The target is a YtkA-like domain-containing protein from Pseudobdellovibrionaceae.

Target sequence: MKNLIFALVFCFSISSLAHEGHHDAPGMVQAPKGGVIKSLEESHIEVVAKGNEVKVYLYSKDLKPADASRFKIKLSAELPRAKKKEALEFKANGNVLESSFDAKGAHRYTLIVNISDSVSGHDDVLKFTVEPRK

Starting nanobody, numbered sequentially along the chain: QVQLQESGGGLVQPGGSLRLSCTASESNGKIDSMGWYRQISGKERELVARIDTEDGKTDYSDSVKGRFTITRDNTKNTVYLQMNSLKRGDTAVYYCNALLIGRLDAEAIWGQGTQVTVSS

Here is the predicted structure of the unmutated complex.
């Protein structure tokens, strides 16, 4: 009884840890690939990382795929103790940027996405905490 | 510096055809793909068609499939958009686009746009 009630309340509540990412509004944008998603004015950026593999998914405001040709993008990564961030090479494949980063055994690192969106006209810097061993 | 030169826009009756062209001014091998976006008045710019420069794979928006065809002239760094069976809803500014992928960045390059008007 309590577990079922808590599950239902969890589905409709914004107080859950699953819902309390740094989102601006209730009913937060769900990440289509199960990664960490952050919203910009006219787009959403989702990061999915596993091991050394890093994928950055690009979406329009309505969460449809947005082709990489819409943006100007640079990726970099910064280890917790590093004094400098490392620029990352990547390849675009439709709405996906494919890259890699060897964290050298670190538990986590910061992925930094510098992005200009031709639709909004805005430049943004997004920072994602990545835990490569999860 | 890559620049895009577009041509081929204009006024056409419903059911008519137009062919757009776009030539990239540089050919030094950094262009990943080329294509066309359009902006219908009051809407955000949307992808119409894209062609990959390496393998020639194409992608089309659902609203133009079967009516529009993108092709590439491998020798001239030029793409063409053949627009058949035009509808009033195809009225828009059409922008040529190139995706440049350098070692550490991706960059969208845009043409200045050409008006396509479908009106009876």
């Amino acid at each position: 009884m309590k577990n079922l009630i808590f599950a239902l309340v969890f589905c409709f509540s914004i107080s859950s840890l699953a819902h309390e990412g740094h989102h601006d509004a209730p009913g937060m944008v769900q990440a289509p690939k199960g990664g960490v998603i952050k919203s910009l004015e006219e787009s959403h950026i989702e990061v999915v990382a596993k091991g050394n593999e890093v994928k950055v998914y690009l979406y329009s405001k309505d969460l449809k795929p947005a082709d990489a040709s819409r943006f100007k993008i640079k990726l970099s990564a910064e280890l917790p103790r590093a004094k400098k961030k490392e620029a990352l090479e990547f390849k675009a494949n439709g709405n996906v940027l494919e890259s890699s980063f060897d964290a050298k055994g670190a538990h986590r690192y910061t992925l930094i996405v510098n992005i200009s969106d031709s639709v909004s006209g805005h430049d943004d810097v997004l920072k994602f905490t990545v835990e490569p061993r999860k | 510096q890559v620049q895009l030169q577009e041509s081929g826009g204009g006024l056409v009756q419903p059911g008519g055809s137009l062919r757009l062209s776009c030539t990239a001014s540089e050919s030094n091998g950094k262009i990943d793909s080329m294509g066309w976006y359009r902006q219908i008045s009051g809407k955000e710019r949307e992808l119409v068609a894209r062609i990959d420069t390496e393998d020639g794979k194409t992608d089309y928006s659902d609203s133009v499939k079967g009516r529009f065809t993108i092709t590439r002239d491998n020798t001239k760094n030029t793409v063409y958009l053949q627009m058949n069976s035009l509808k009033r809803g195809d009225t828009a500014v059409y922008y040529c686009n190139a995706l440049l992928i350098g070692r550490l960045d991706a960059e969208a390059i845009w043409g200045q746009g050409t008006q396509v008007t479908v009106s009876s």

All structures and effects described here came from computation, and none was measured in an experiment.

The first mutant was I101Q, in the binder's CDR3, and its predicted grip on the target loosened. Ile101 had rested against the target's Ala92. Glutamine kept that contact, reached Lys91 and hydrogen-bonded to the backbone of Phe90 and Ala92. But the pose shifted, and the binder's Asn97 and Trp110 lost their hydrogen bonds to the target's Ser69 and Ser118. Those losses may have outweighed the local gain, and the starting design remained the reference, the best design so far.

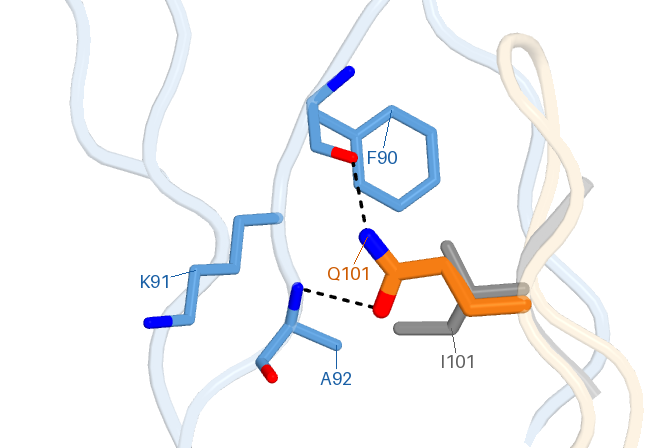
I101Q beside the target's Phe90, Lys91 and Ala92, with the old side chain in gray, the new one in orange and target residues in blue. In every panel, a dashed line is a polar contact in that particular model; the text goes by what most predictions agree on, which may be fewer bonds.

When introduced into CDR1, D32Y severely impaired predicted binding. Asp32 had only grazed the target's Ala92, yet with tyrosine there the binder could not be placed with confidence. So faint a contact explains little, though a bulky ring may be hard to fit at this edge.

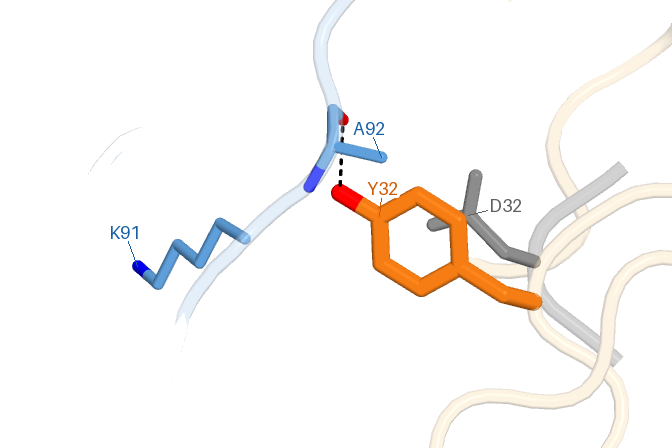
D32Y near the target's Lys91 and Ala92.

For L99I, in CDR3, the computed affinity was far lower than that of the reference. Leu99 had lain against Ala68 and Ser69 in a short helix of the target, and the mutant gave no reliable pose. Isoleucine is just as hydrophobic but branches closer to the backbone, which suggests that leucine's shape mattered.

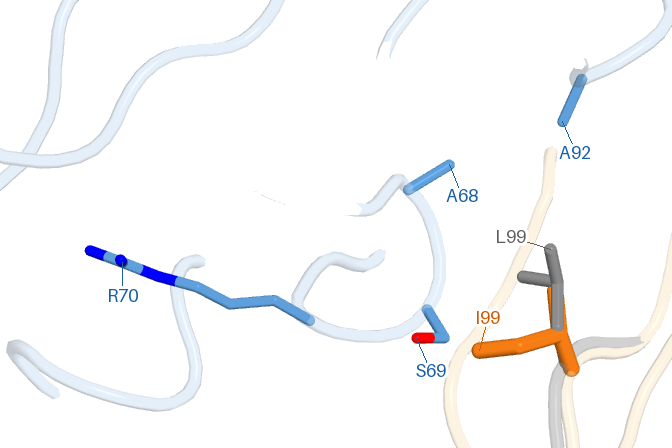
L99I overlaid on the earlier pose, with the target's Ala68, Ser69, Arg70 and Ala92.

L104Y, also in CDR3, appeared to improve modelled binding greatly. Leu104 had touched Ala87 and Glu89 in a target loop. Tyrosine kept both and added Leu88 between them. Its broad ring probably covered more of the loop, while its hydroxyl could tolerate the charged surroundings. This mutant became the reference.

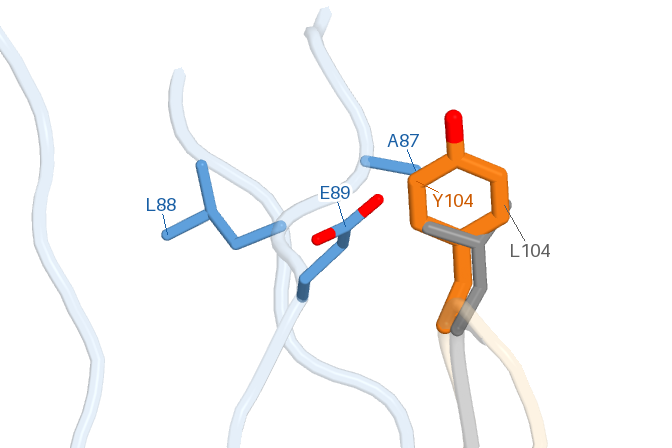
L104Y with the target's Ala87, Leu88 and Glu89.

With A106G, the predicted association deteriorated sharply. Ala106 of CDR3 had sat against the target's Phe90 and made a backbone-to-backbone hydrogen bond with Ile73, in a strand. With glycine, no trustworthy pose emerged. Glycine can make the same bond in principle, but it lacks the methyl group and makes the chain more flexible, and either could have undermined the pairing.

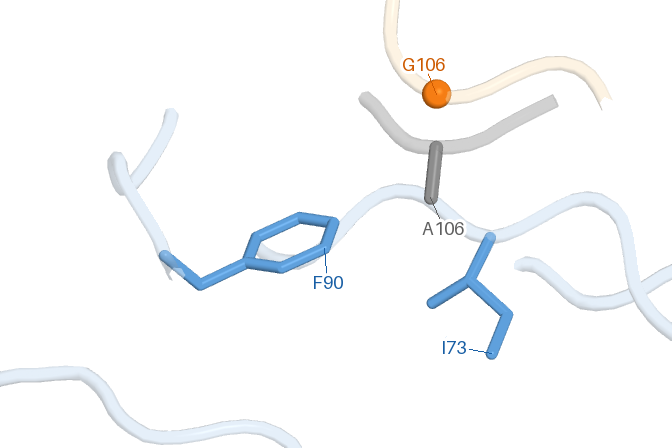
A106G overlaid on the earlier pose, with the target's Ile73 and Phe90.

Next the binder was changed by E107D, and what followed was a large predicted impairment. Glu107 of CDR3 had lain along Lys72 on the same target strand, whereas the aspartate mutant had no dependable placement. The charge was unchanged, so the likelier causes were aspartate's shorter reach or its poorer fit to an extended backbone.

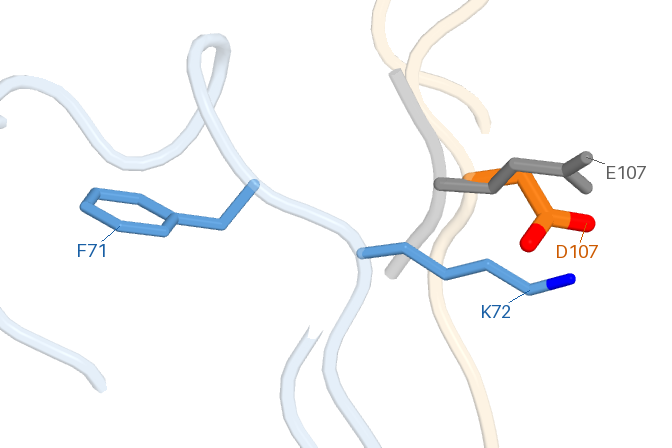
E107D overlaid on the earlier pose, with the target's Phe71 and Lys72.

The modelled grip of the R50L mutant was far looser. Arg50, in CDR2, had leaned on the target's Asp67 and formed a salt bridge with it. Leucine held no consistent contact with the target. A shorter, uncharged side chain has little to offer a carboxylate, so the salt bridge was probably an important anchor.

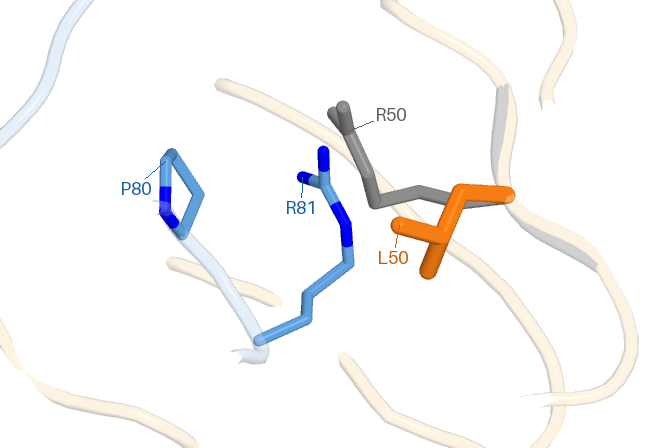
R50L, with the old binder overlaid on the new pose and the target's Pro80 and Arg81 drawn.

Introducing A106L strongly impaired computed binding. Like alanine, leucine bonded through its backbone to the target's Ile73 and touched Phe90, and it also reached Ala68. No lost contact accounted for the result, but it showed that touching more of the target need not help. The reference still carried L104Y alone.

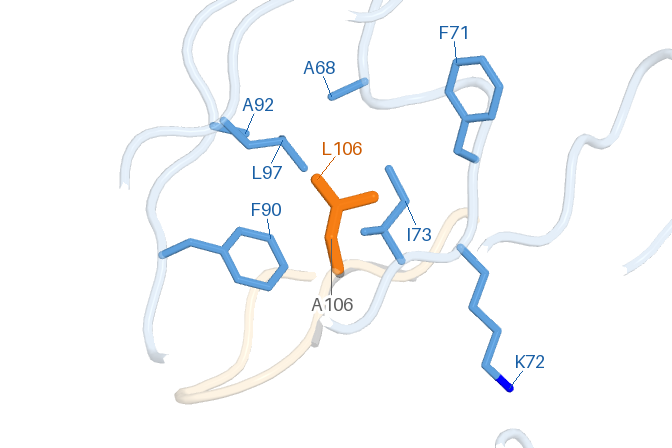
A106L among the target's Ala68, Phe71, Lys72, Ile73, Phe90, Ala92 and Leu97.

L99I was then tried with Tyr104 in place, and its predicted affinity was again far below that of the reference. Where leucine had met the target's Ala68 and Ser69, isoleucine once more left the pose uncertain. The gain at binder position 104 evidently could not compensate.

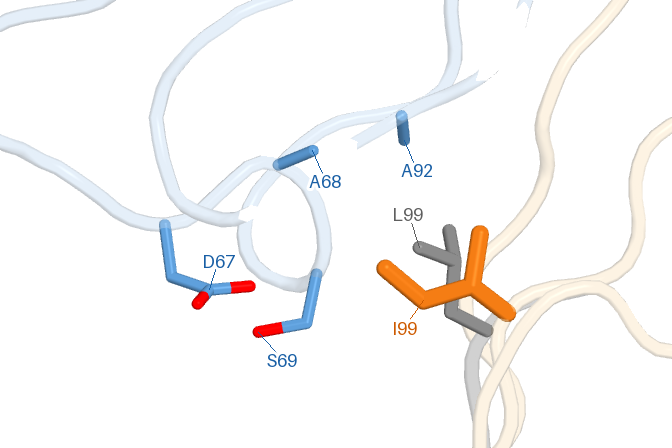
L99I near the target's Asp67, Ala68, Ser69 and Ala92.

R50K appeared to improve predicted binding. Lysine preserved both the close contact and the salt bridge that arginine had made with the target's Asp67. Together with the leucine result, this pointed to a need for positive charge. The contacts did not reveal why lysine did better, though its smaller tip may have fitted more easily. R50K/L104Y became the reference.

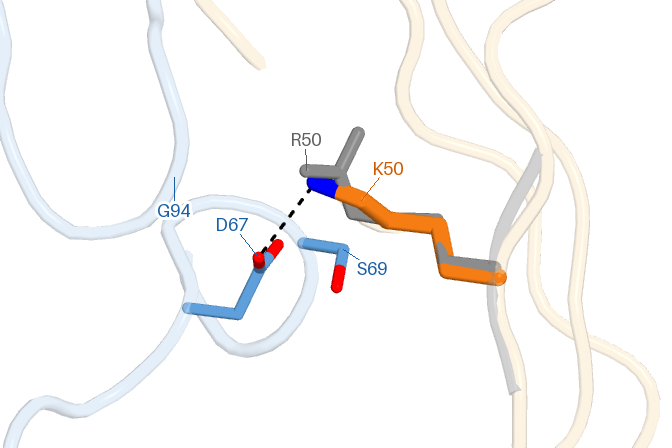
R50K with the target's Asp67, Ser69 and Gly94.

With A106L on this new reference, the modelled association seemed to hold. Leucine retained alanine's backbone bond to the target's Ile73 and its contact with Phe90, and this time it lay against Lys72 and Ile73 instead of reaching Ala68. The cost of leucine thus seemed to depend on how it settled and on the rest of the binder. It brought no clear advantage, and alanine stayed.

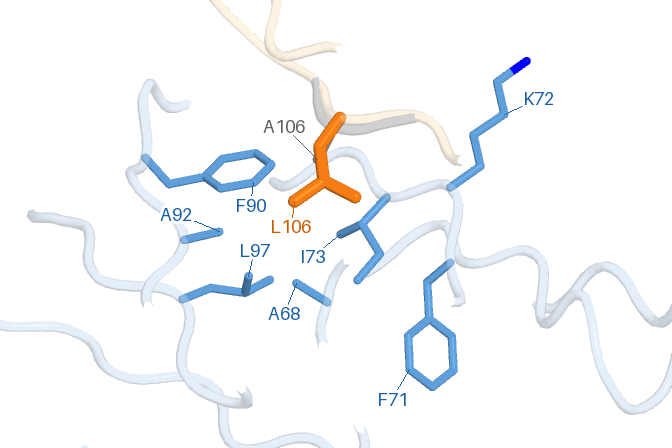
A106L in the R50K/L104Y binder, among the target's Ala68, Phe71, Lys72, Ile73, Phe90, Ala92 and Leu97.

The same reference was changed by I101Q, and the prediction was an enhancement. In place of isoleucine's nonpolar contact with the target's Ala92, glutamine hydrogen-bonded to the backbone of Phe90 and Ala92 and lay against Lys91. The binder's Asp32 also gained a salt bridge with Lys91, and its Arg103 a backbone-to-backbone bond with Phe90.

Glutamine had made the same hydrogen bonds in the first mutant, but now the bonds of the binder's Asn97 and Trp110 survived. Perhaps Lys50 and Tyr104 steadied the pose, although their roles were not separated. R50K/I101Q/L104Y became the reference.

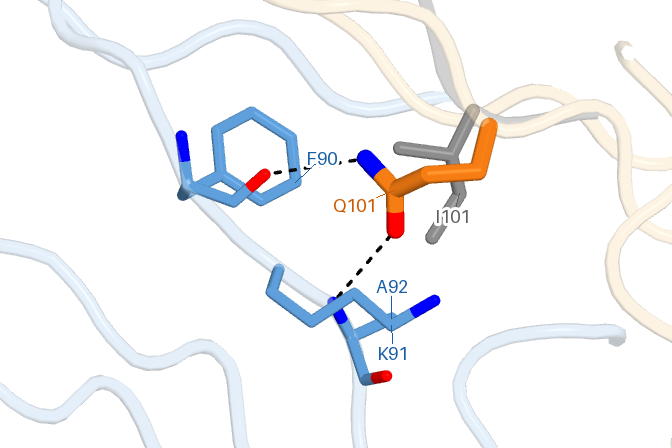
I101Q in the R50K/L104Y binder, with the target's Phe90, Lys91 and Ala92.

The computed grip of the A106K mutant loosened greatly. Lysine kept alanine's links to the target's Ile73 and Phe90 and extended to Lys91 and Ala92. Meanwhile the binder's Asp32 lost its salt bridge, and Gln101 lost both its bond to Phe90 and its contact with Lys91. The long, positive side chain probably intruded on that network, next to a target lysine of like charge.

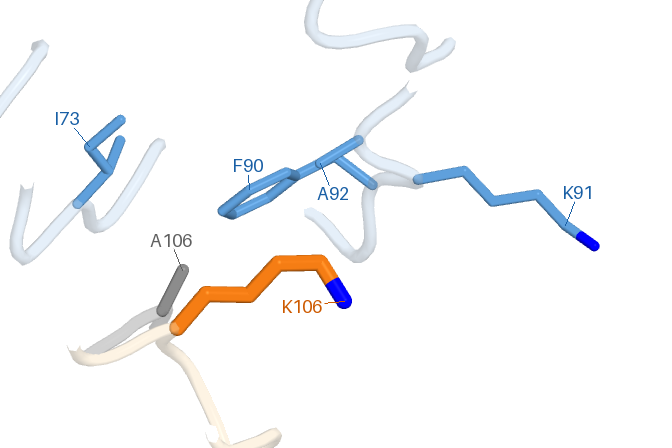
A106K, with the old binder overlaid on the new pose and the target's Ile73, Phe90, Lys91 and Ala92 drawn.

Placed in CDR3, R103K had essentially no effect on predicted binding. Lysine reproduced arginine's contact and salt bridge with the target's Glu89, as well as the backbone bond with Phe90. Either positive residue apparently served, and the reference kept arginine.

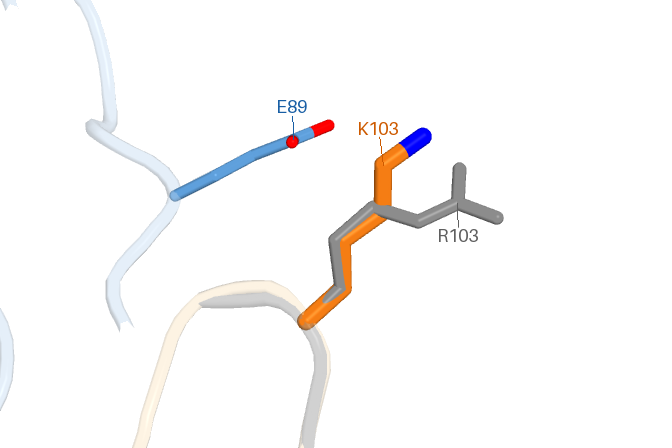
R103K with the target's Glu89.

For N97H, at the base of CDR3, the expected affinity was far lower than that of the reference. Histidine maintained asparagine's hydrogen bond to the backbone of the target's Ser69 and pressed against that residue, while the binder's Tyr104 gained a hydrogen bond to Glu89. However, the binder's Tyr37, Leu47 and Leu99 lost close contacts with the target's Ser69, Asp67 and Ala68, respectively. The larger ring may have propped this patch apart.

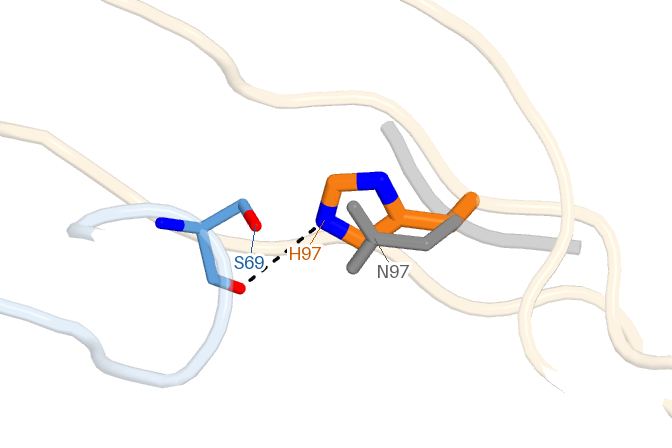
N97H with the target's Ser69.

Q101E appeared to impair modelled binding. Glutamate still touched the target's Lys91 and bonded to the backbone of Ala92, but glutamine's bond to Phe90 was gone. An amide can donate a hydrogen bond to a backbone carbonyl and a charged carboxylate cannot, which plausibly explained the loss. No salt bridge with Lys91 formed to make up for it.

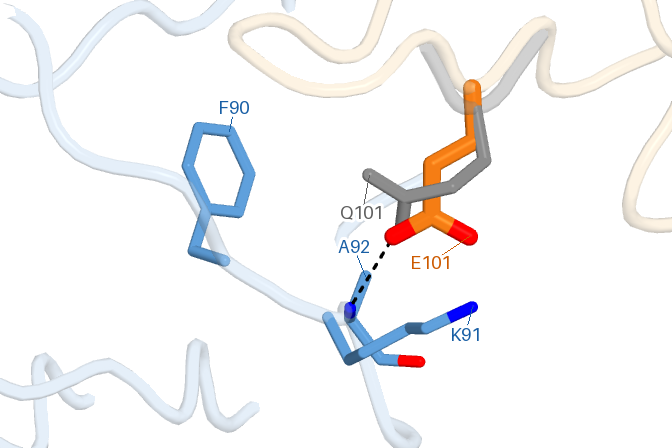
Q101E with the target's Phe90, Lys91 and Ala92.

With A108Y, the predicted association deteriorated badly. Ala108 of CDR3 had nestled against the target's Arg70 and Phe71 and paired with the backbone of Phe71. Tyrosine gave up those links and met Ala68 and Ser69 in a shifted pose. The binder's Tyr37 traded its hydrogen bonds to Ser69 and Arg70 for one to Asp67, and Asp32 lost its salt bridge to Lys91. A new bridge from the binder's Asp105 to the target's Lys74 did not offset this. The ring was probably too large to let the backbones pair.

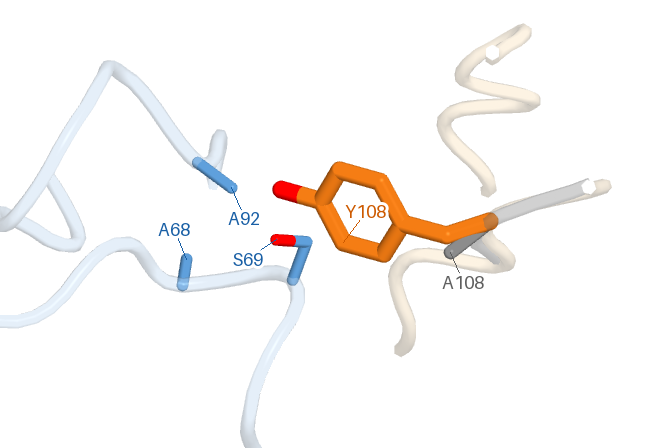
A108Y, with the old binder overlaid on the new pose and the target's Ala68, Ser69 and Ala92 drawn.

The binder was then changed by L99S, and a computed impairment followed. Serine touched the target's Ser69 but not Ala68, where leucine had reached both. The binder's Tyr37 and Ala108 also lost close contact with Ser69 and Arg70, respectively. Taken with the isoleucine mutants, this suggested that the site called for both leucine's size and its shape.

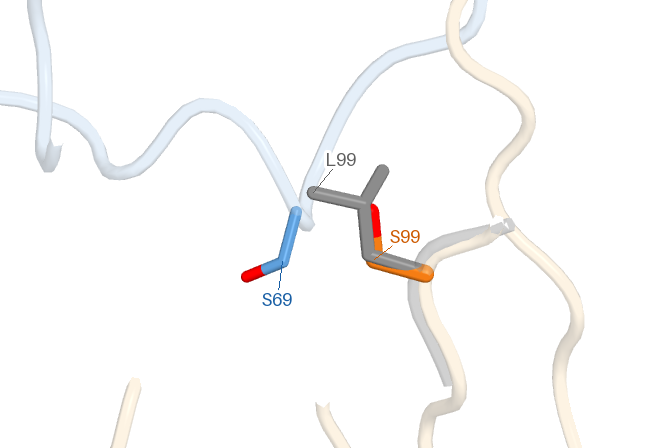
L99S, with the old binder overlaid on the new pose and the target's Ser69 drawn.

The best design overall was therefore R50K/I101Q/L104Y. It was predicted to bind far better than the starting nanobody, with a confidently modelled interface.

Final sequence: QVQLQESGGGLVQPGGSLRLSCTASESNGKIDSMGWYRQISGKERELVAKIDTEDGKTDYSDSVKGRFTITRDNTKNTVYLQMNSLKRGDTAVYYCNALLQGRYDAEAIWGQGTQVTVSS

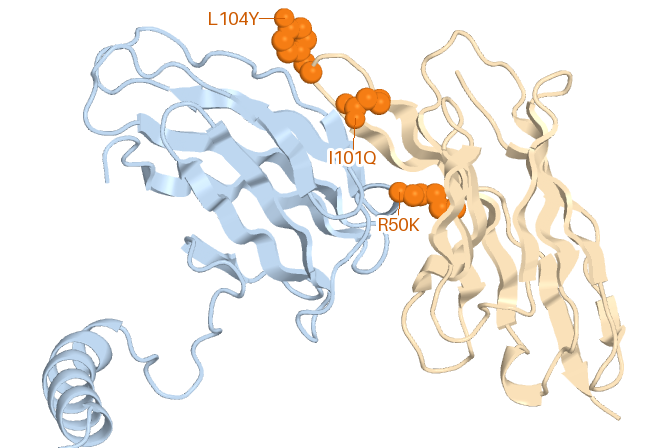
The whole final complex, with the target in pale blue, the binder in pale orange and the side chains changed by R50K/I101Q/L104Y as orange spheres.

For this target, the predictions favored a CDR3 that paired with the strand from Phe71 to Lys74. That meant alanine at binder positions 106 and 108, with glutamate between them. Against the target's helix, they favored Leu99 and a compact Asn97, with Lys50 answering the target's Asp67. The framework residues Tyr37 and Trp110 added hydrogen bonds, though neither was varied.

Along the target's stretch from Ala87 to Ala92, the preferred binder residues were tyrosine at 104, either arginine or lysine at 103 opposite Glu89, and aspartate at 32 opposite Lys91. Glutamine at 101 suited the exposed backbone there, but helped only once Lys50 and Tyr104 were present.

The predictions argued against removing the charge at binder position 50, adding bulk at 32, 97 or 108, and using glycine or lysine at 106, where leucine was neutral at best. They also disfavored isoleucine or serine at 99, glutamate at 101 and aspartate at 107. New contacts tended to pay off only when the surrounding ones survived.